The starting design is a 73-residue minibinder of two helices joined by a short loop, and both helices lie against the target, an IraD/Gp25-like domain-containing protein. None of these binders has been made or tested, so all structures and effects on binding are predictions.

Target sequence: MDDLKDLMDSNTFLGRGWNFPPTLTEDGVEMVTYEQDIEQSLHVLFSTSPGERVNRYEYGCPLRRYAFEPITAETTIRMRNDITRAVTLFEPRILLEEVSFEERVDEGLLLIRLTYTVIRTNNRNNMVYPFYLNEGTNV

Starting design: DDEEEEELKELIKAARELYEEFLEARRDLAEELEEKDDDDEFEESFDGIMDIQKPLWAILKQIRYLQREIKKQ

Backbone model:
Amino acid sequence: MDDLKDLMDSNTFLGRGWNFPPTLTEDGVEMVTYEQDIEQSLHVLFSTSPGERVNRYEYGCPLRRYAFEPITAETTIRMRNDITRAVTLFEPRILLEEVSFEERVDEGLLLIRLTYTVIRTNNRNNMVYPFYLNEGTNV
Amino acid sequence: DDEEEEELKELIKAARELYEEFLEARRDLAEELEEKDDDDEFEESFDGIMDIQKPLWAILKQIRYLQREIKKQ
């Protein structure tokens, strides 16, 4: 009986044997903070360009290279691959399910929408990352 | 249902094992990056990590399904 209740509780799903990187309590307030920390981590990841070194394992996501390219099906395939690689390497707390793109031409903006599962809790979350296509032009 | 509960336990065990395997594969790749100058070798290692993630994702979805079915009882 108690084993089944533990299996059903999303706050304890994988938590007992898993301890990276936060040491979280299991109450709901701390779980919201855990998931918010993941979202903040993703935001930092996407806003950080990798260094100028040859290695592909440097922290960051190389989105800045697309600021001067037209947004096409080919470009979005490359962006999706870059995002997937960065998330897989640098945010192991989630499984990335979907990346989609919505262009806001009037604003010079590309909305990058992510859907992911938080592995420890098995909760499905999403976020939107705004990417400004014309940063630095004329200003 | 006892069959659903036993299946759920087996799936959670499998998910934990795959996640530990994923973390190990990711760690191994990070340790070997200095040796992998060839993009093709890196991509093969990365594809191996993705091959672990795919079944993990499927298992997590099935676990959510079973949790809902058991909760309906």
């Amino acid at each position: 009986m108690d084993d089944l209740k533990d299996l059903m509780d999303s706050n304890t799903f994988l938590g007992r044997g898993w301890n990276f990187p936060p040491t979280l309590t299991e109450d709901g307030v701390e779980m919201v903070t855990y998931e918010q920390d993941i979202e903040q981590s993703l935001h930092v990841l996407f806003s950080t360009s990798p260094g100028e070194r040859v290695n592909r394992y440097e922290y960051g996501c190389p989105l800045r290279r697309y600021a001067f390219e037209p947004i096409t099906a080919e470009t979005t395939i490359r962006m999706r691959n870059d995002i997937t690689r960065a998330v897989t390497l640098f945010e192991p707390r989630i499984l990335l399910e979907e990346v989609s793109f919505e262009e806001r031409v009037d604003e010079g903006l590309l909305l990058i929408r992510l859907t992911y599962t938080v592995i420890r809790t098995n909760n499905r979350n999403n976020m939107v990352y705004p990417f400004y296509l014309n940063e630095g032009t004329n200003v | 249902d006892d069959e659903e509960e036993e299946e759920l336990k087996e799936l959670i065990k499998a998910a934990r094992e795959l996640y530990e395997e994923f973390l190990e594969a990711r760690r191994d790749l990070a340790e070997e990056l200095e040796e992998k100058d060839d993009d093709d070798e890196f991509e093969e290692s990365f594809d191996g990590i993705m091959d672990i993630q795919k079944p993990l994702w499927a298992i997590l979805k099935q676990i959510r399904y079973l949790q809902r079915e058991i909760k309906k009882q």

The binder's first helix runs from target L4, L7 and F13, past target P92 and L89, to target Y57. The second helix returns from salt bridges with target R56 and R85, across the strand carrying target L95 and E97, to target N122 and M8. Each variant is built on the best design so far, called the parent sequence, and compared with it.

The first variant is L33E+E34K. At the end of the first helix, L33 rests on target Y57, which E34 in the loop only grazes. The variant ranks higher and becomes the parent sequence. E33 brushes target N55 and Y57, and K34 has no stable contact. Elsewhere, A30 meets target Y57, F42 meets target R56, and F46 meets target L89. The gain may come from this closer seating of nearby residues, though it cannot be assigned to either change.

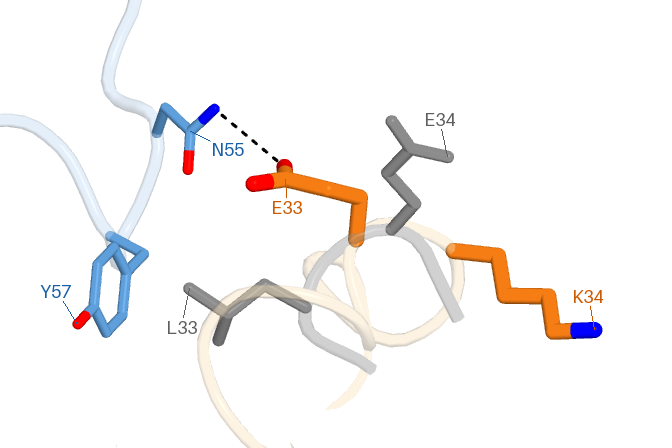
L33E+E34K beside target N55 and Y57, with old side chains in gray, new ones in orange and target residues in blue. The close-ups each come from a single predicted structure, whose polar contacts are dashed; the discussion ignores those that don't recur across predictions.

Q53V replaces a second-helix glutamine that lies against target L95. Predicted affinity is much lower, and the model cannot place the binder with confidence. Valine is shorter and less suited to a helix, which may matter in this parent, but there are no reliable contacts to confirm a cause.

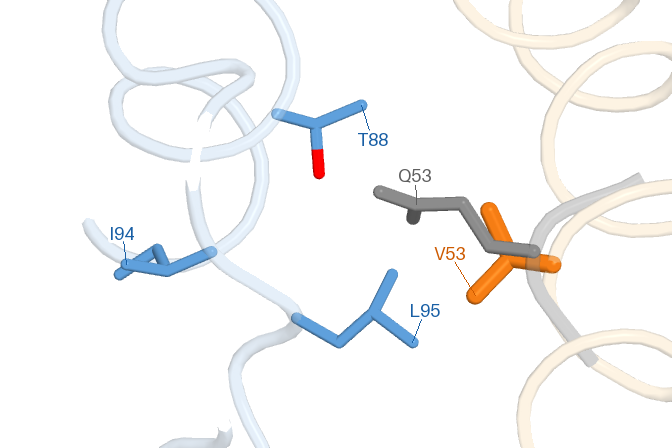
Q53V laid onto the parent's pose, near target T88, I94 and L95.

L8A+E20I alters the first helix, where L8 touches target L7 and E20 has no regular partner. By the model, this variant is far less likely to bind, and no dependable pose emerges. Trimming leucine to alanine could weaken the hydrophobic contact with target L7, but the isoleucine may also be responsible.

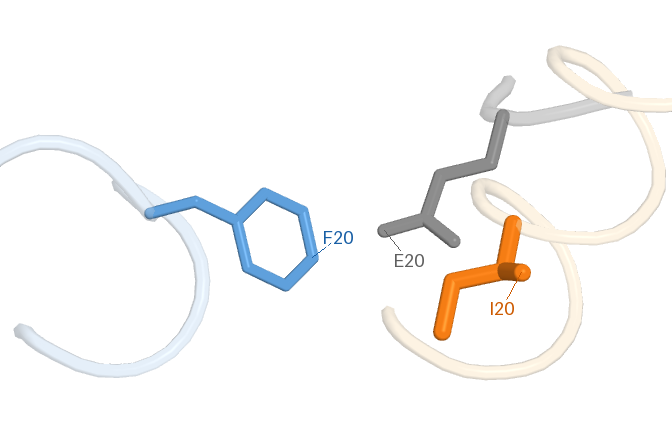
E20I superimposed on the parent's pose, with target F20.

A30L enlarges a first-helix alanine that sits against target Y57. The variant is predicted to bind better and is carried forward. L30 keeps that contact and reaches target F90 as well, while distant K71 loses touch with target M8. Leucine probably fills space beside the two aromatic rings that a methyl group leaves empty.

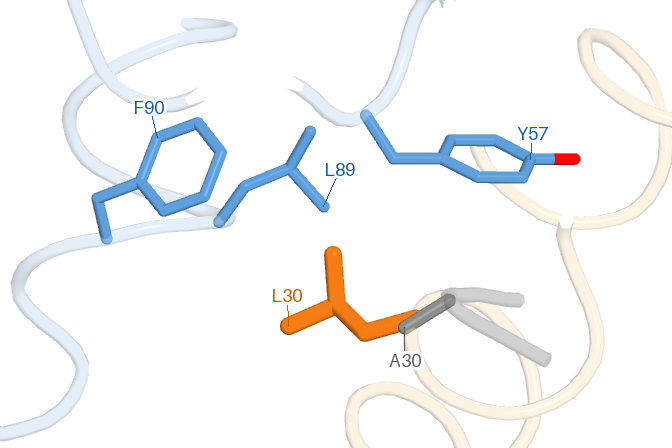
A30L among target Y57, L89 and F90.

In E5L+D37Q, the old E5 lies on target L4, and D37 in the loop has no lasting contact. The rank is about the same, so the parent sequence stays. L5 only skims target L4 and L7, Q37 skims target Y57, and L23 picks up target N19. The new leucine seems too loosely engaged to gain much from its hydrophobic neighbors.

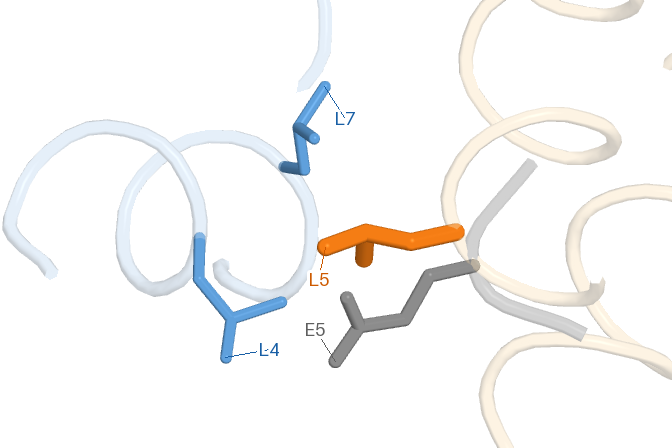
E5L next to target L4 and L7.

R26Y+F42Q changes a residue in each helix. R26 hydrogen-bonds to the backbone of target L89 and lies along target L89 and P92, while F42 contacts target R56, Y57 and R85. The variant ranks far lower, with no trustworthy placement on the target. Tyrosine may not reproduce arginine's flexible reach to the backbone, and glutamine lacks phenylalanine's broad nonpolar face. Either loss could account for the result.

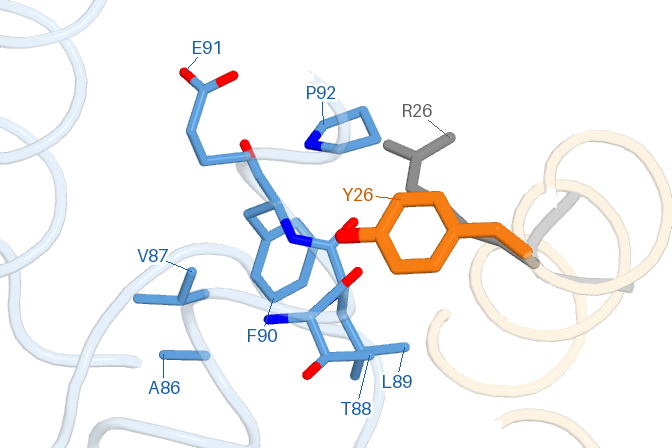
R26Y overlaid on the parent's pose, along the target stretch from A86 to P92.

K61R exchanges one positive residue for another at a second-helix position with no steady partner. Predicted affinity is essentially unchanged. R61 finds no partner either, which likely explains why the swap matters so little.

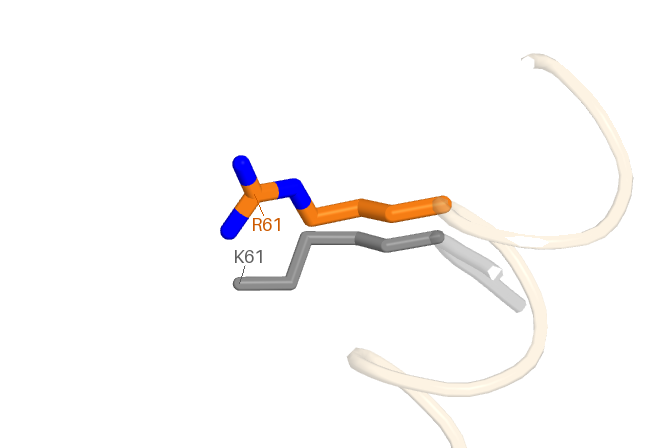
K61R, with no target residue near enough to be drawn.

M50L+W57L puts two leucines in the second helix. M50 contacts target T88, and W57 covers target L95 and E97 and hydrogen-bonds to the latter. Predicted affinity is higher, and this variant becomes the parent sequence. L50 only grazes target T84 and T88, while L57 still touches target L95 and E97, without the hydrogen bond.

Around them, K61 forms a salt bridge with target E97, and L30 reaches target L89. R64 gains a hydrogen bond to target T117 and moves away from the like charge of target R124, while R16 leaves target W18. Removing the bulky tryptophan may let the helix settle into better polar pairings, although neither leucine is tried alone.

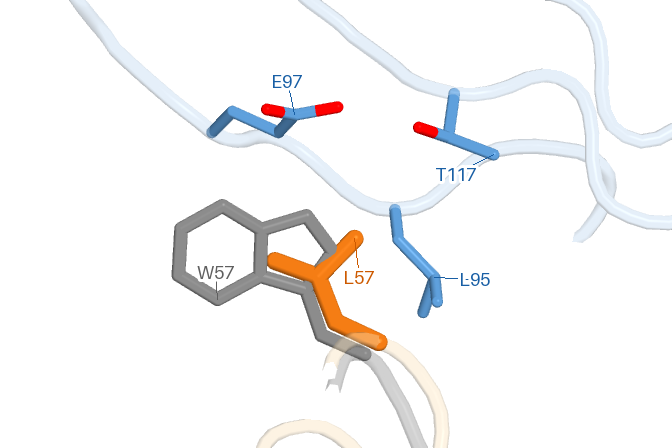
W57L with target L95, E97 and T117.

E3A+E4L removes two negative charges near the binder's N-terminus, where neither glutamate holds on to the target. The model finds the variant about as likely to bind as its parent. A3 and L4 also stay clear of the target, so the added hydrophobic surface appears to go unused.

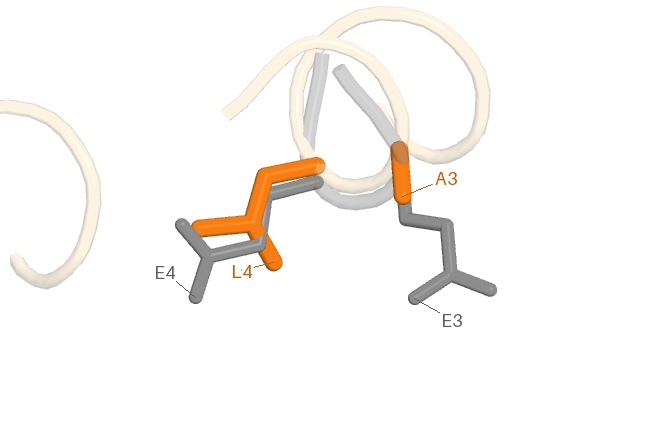
E3A+E4L, with no target residue within drawing range.

F22V+R26W changes two first-helix residues that both rest on target P92, with R26 also bonded to the backbone of target L89. The variant is predicted to bind much worse. V22 loses contact with the target. W26 keeps the backbone hydrogen bond and touches target F20 and P92, but L29 comes away from target Y57, and L30 from target L89 and F90. A gap at position 22, a rigid ring at 26, or both may unseat this part of the helix. Preserving the hydrogen bond is evidently not enough.

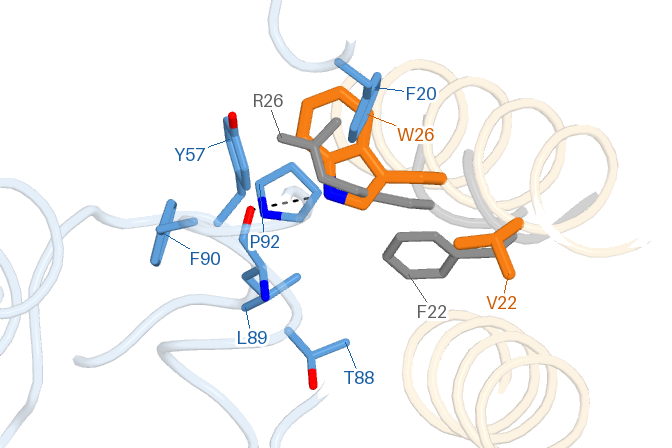
F22V+R26W with target F20, Y57, T88, L89, F90 and P92.

A15V+E33L enlarges A15, which just reaches target L14, and restores leucine at position 33, where glutamate now has no stable contact. The rank holds roughly level. V15 packs against target L14, and L33 lightly touches target Y57 and L89. However, R16 loses its packing on target L14, L29 leaves target Y57, and the salt bridge from D39 to target R56 disappears. Gains and losses may cancel, and glutamate at 33 does not look essential.

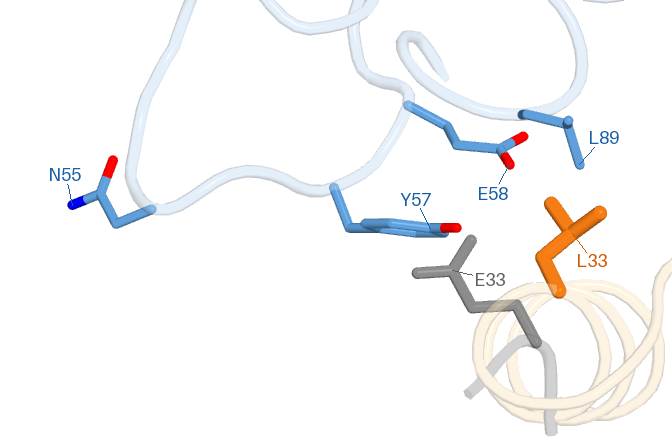
E33L near target N55, Y57, E58 and L89.

R64H replaces a second-helix arginine that hydrogen-bonds to target T117 and to both the side chain and backbone of target N122. This variant ranks lower. H64 makes only a glancing contact with target N122, and those bonds are gone. Histidine is probably too short, and has too few donors, to bridge the same groups.

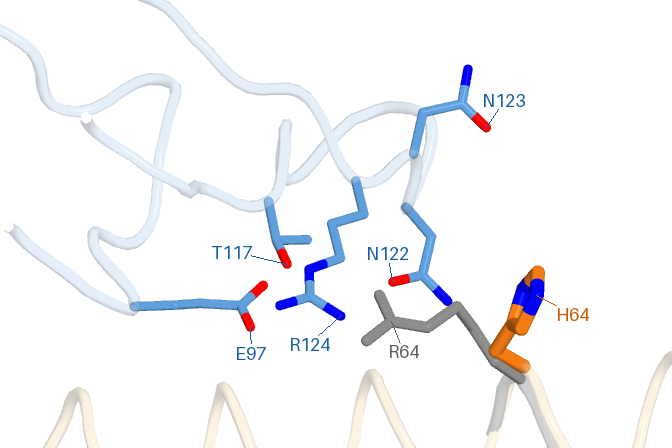
R64H facing target E97, T117, N122, N123 and R124.

D39E+I49E alters the second helix, where D39 forms a salt bridge with target R56 and I49 just brushes target T88. Predicted affinity is far lower, and the binder's position becomes uncertain. The first change preserves charge, whereas the second puts a charge in place of a hydrophobic side chain. That could disturb the interface or the packing between the binder's helices, but this pair alone cannot show which change is at fault.

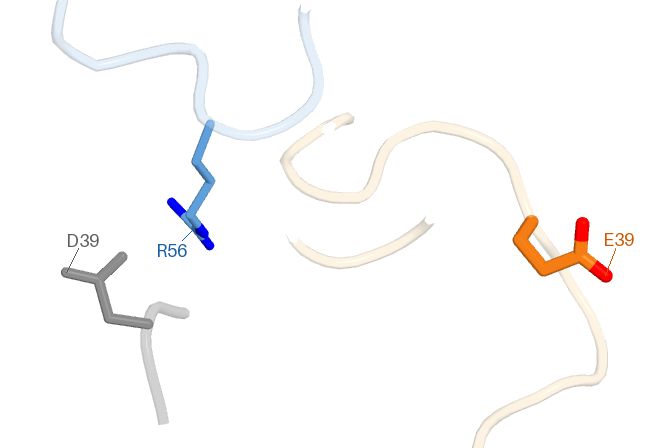
D39E placed on the parent's pose, beside target R56.

In R16L+K36T, the old R16 lies against target L14 and hydrogen-bonds to its backbone, while K36 in the loop has no partner. The variant is predicted to bind about as well as the parent sequence. Neither new residue holds a contact, and E5, L8 and K9 come away from target L4 and L7. These contacts at the start of the first helix therefore seem to contribute little.

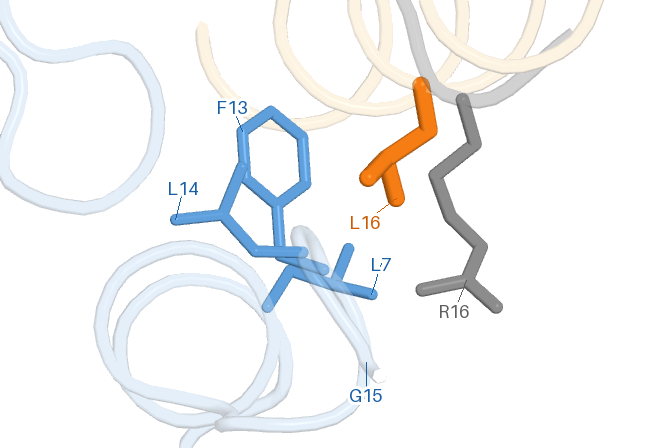
R16L near target L7, F13, L14 and G15.

F22W+L56F enlarges F22, which sits on target P92, and L56, which sits on target L95. By the model, the variant is less likely to bind. Both rings keep those contacts and reach target I119, and W22 also touches target L95. R26 gains a bond to the backbone of target T88, L29 shifts from target Y57 to target L89, and E33 meets target E58. Meanwhile, Y19 loses its hydrogen bond to the backbone of target P92, and R26 stops packing on target L89. The larger rings may crowd one patch and push their neighbors out of place.

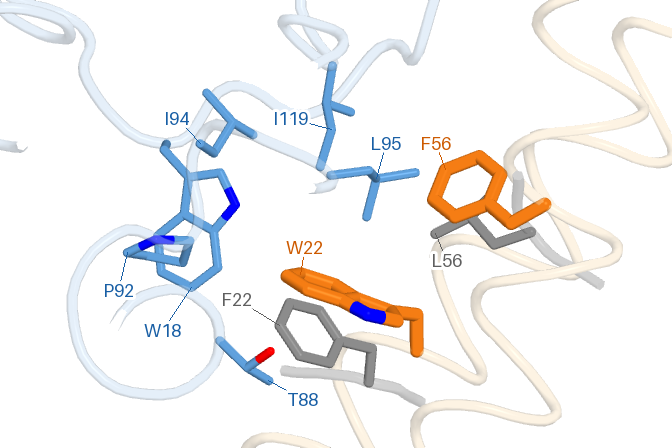
F22W+L56F with target W18, T88, P92, I94, L95 and I119.

D39E alone lengthens the acidic residue paired with target R56. Predicted affinity barely moves. E39 keeps the salt bridge, so either acid appears to serve. This points to I49E, alone or through the combination, as the cause of the large drop with D39E+I49E.

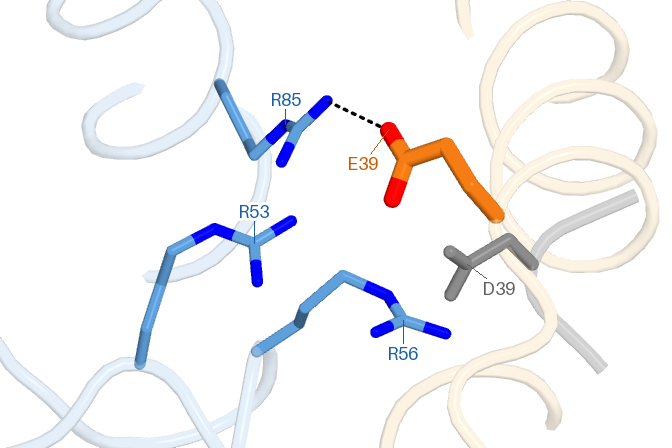
D39E with target R53, R56 and R85.

Q53V+Q67K revisits Q53, which still lies on target L95, and changes Q67, which touches target M8 and hydrogen-bonds to the backbone of target L7. The variant ranks on a par with its parent. V53 and K67 preserve all of these interactions. F22 gains target T88, but I12 loses target F13, L29 and F42 lose target Y57, and R64 approaches the like charge of target R124. Given the large drop with Q53V alone, tolerance for valine seems to depend on context, either the changes adopted since or the accompanying lysine.

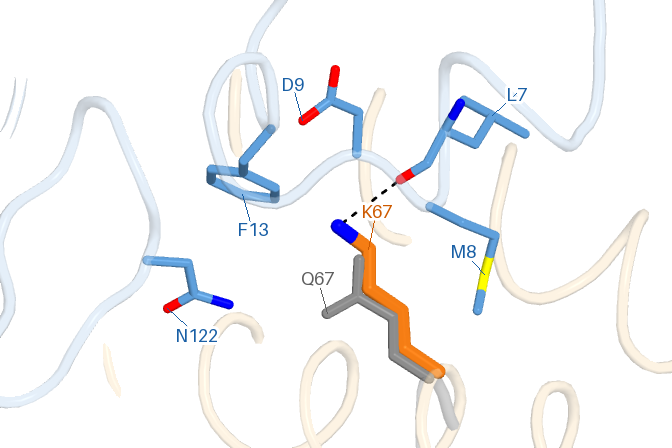
Q67K among target L7, M8, D9, F13 and N122.

R16Q+Q53L replaces the arginine bonded to the backbone of target L14 and the glutamine on target L95. The model predicts that it binds worse. Q16 keeps the hydrogen bond and now lies against target W18, and L53 still touches target L95. L8 and K9 lose target L7, and L29 loses target Y57. Those same losses occur in variants that rank level, so the contacts do not explain the decline.

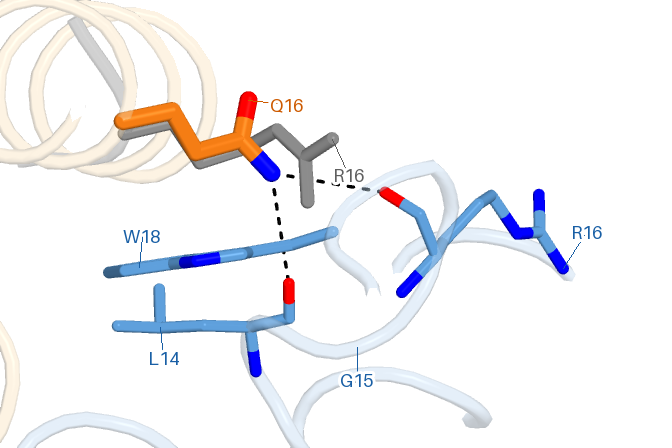
R16Q with target L14, G15, R16 and W18.

The best design overall carries A30L+L33E+E34K+M50L+W57L. It ranks far higher than the starting design, and its interface is predicted with confidence.

Final design: DDEEEEELKELIKAARELYEEFLEARRDLLEEEKEKDDDDEFEESFDGILDIQKPLLAILKQIRYLQREIKKQ

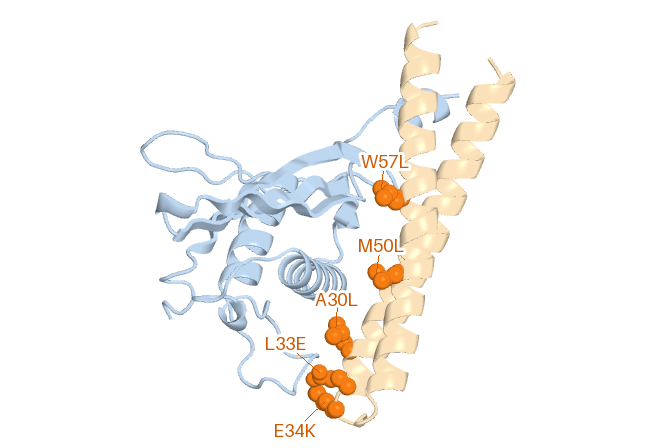
The whole final complex, with the target in pale blue, the binder in pale orange and side chains that differ from the start as orange spheres.

For this target, the predictions favor well-fitted hydrophobic side chains supported by long polar ones. The clearest single-change lessons are leucine rather than alanine at binder position 30, against target L89 and F90, and arginine rather than histidine at 64, reaching target T117 and N122. Leucine at 57, adopted together with leucine at 50, covers target L95 and appears to leave room for K61 to pair with target E97.

Paired changes suggest keeping F22 and R26 over target P92 and L89, F42 against target R56, Y57 and R85, L56 on target L95, and a hydrophobic residue at 49. Y19's hydrogen bond to the backbone of target P92 also looks worth preserving. Either acid suits position 39 opposite target R56, and glutamine is the safest choice at 53.

The predictions disfavor extra aromatic bulk around target P92 and L95, a charge at binder position 49, and the L8A+E20I pair. They show no benefit from added hydrophobic residues at the binder's N-terminus, where side chains have little or no hold on the target.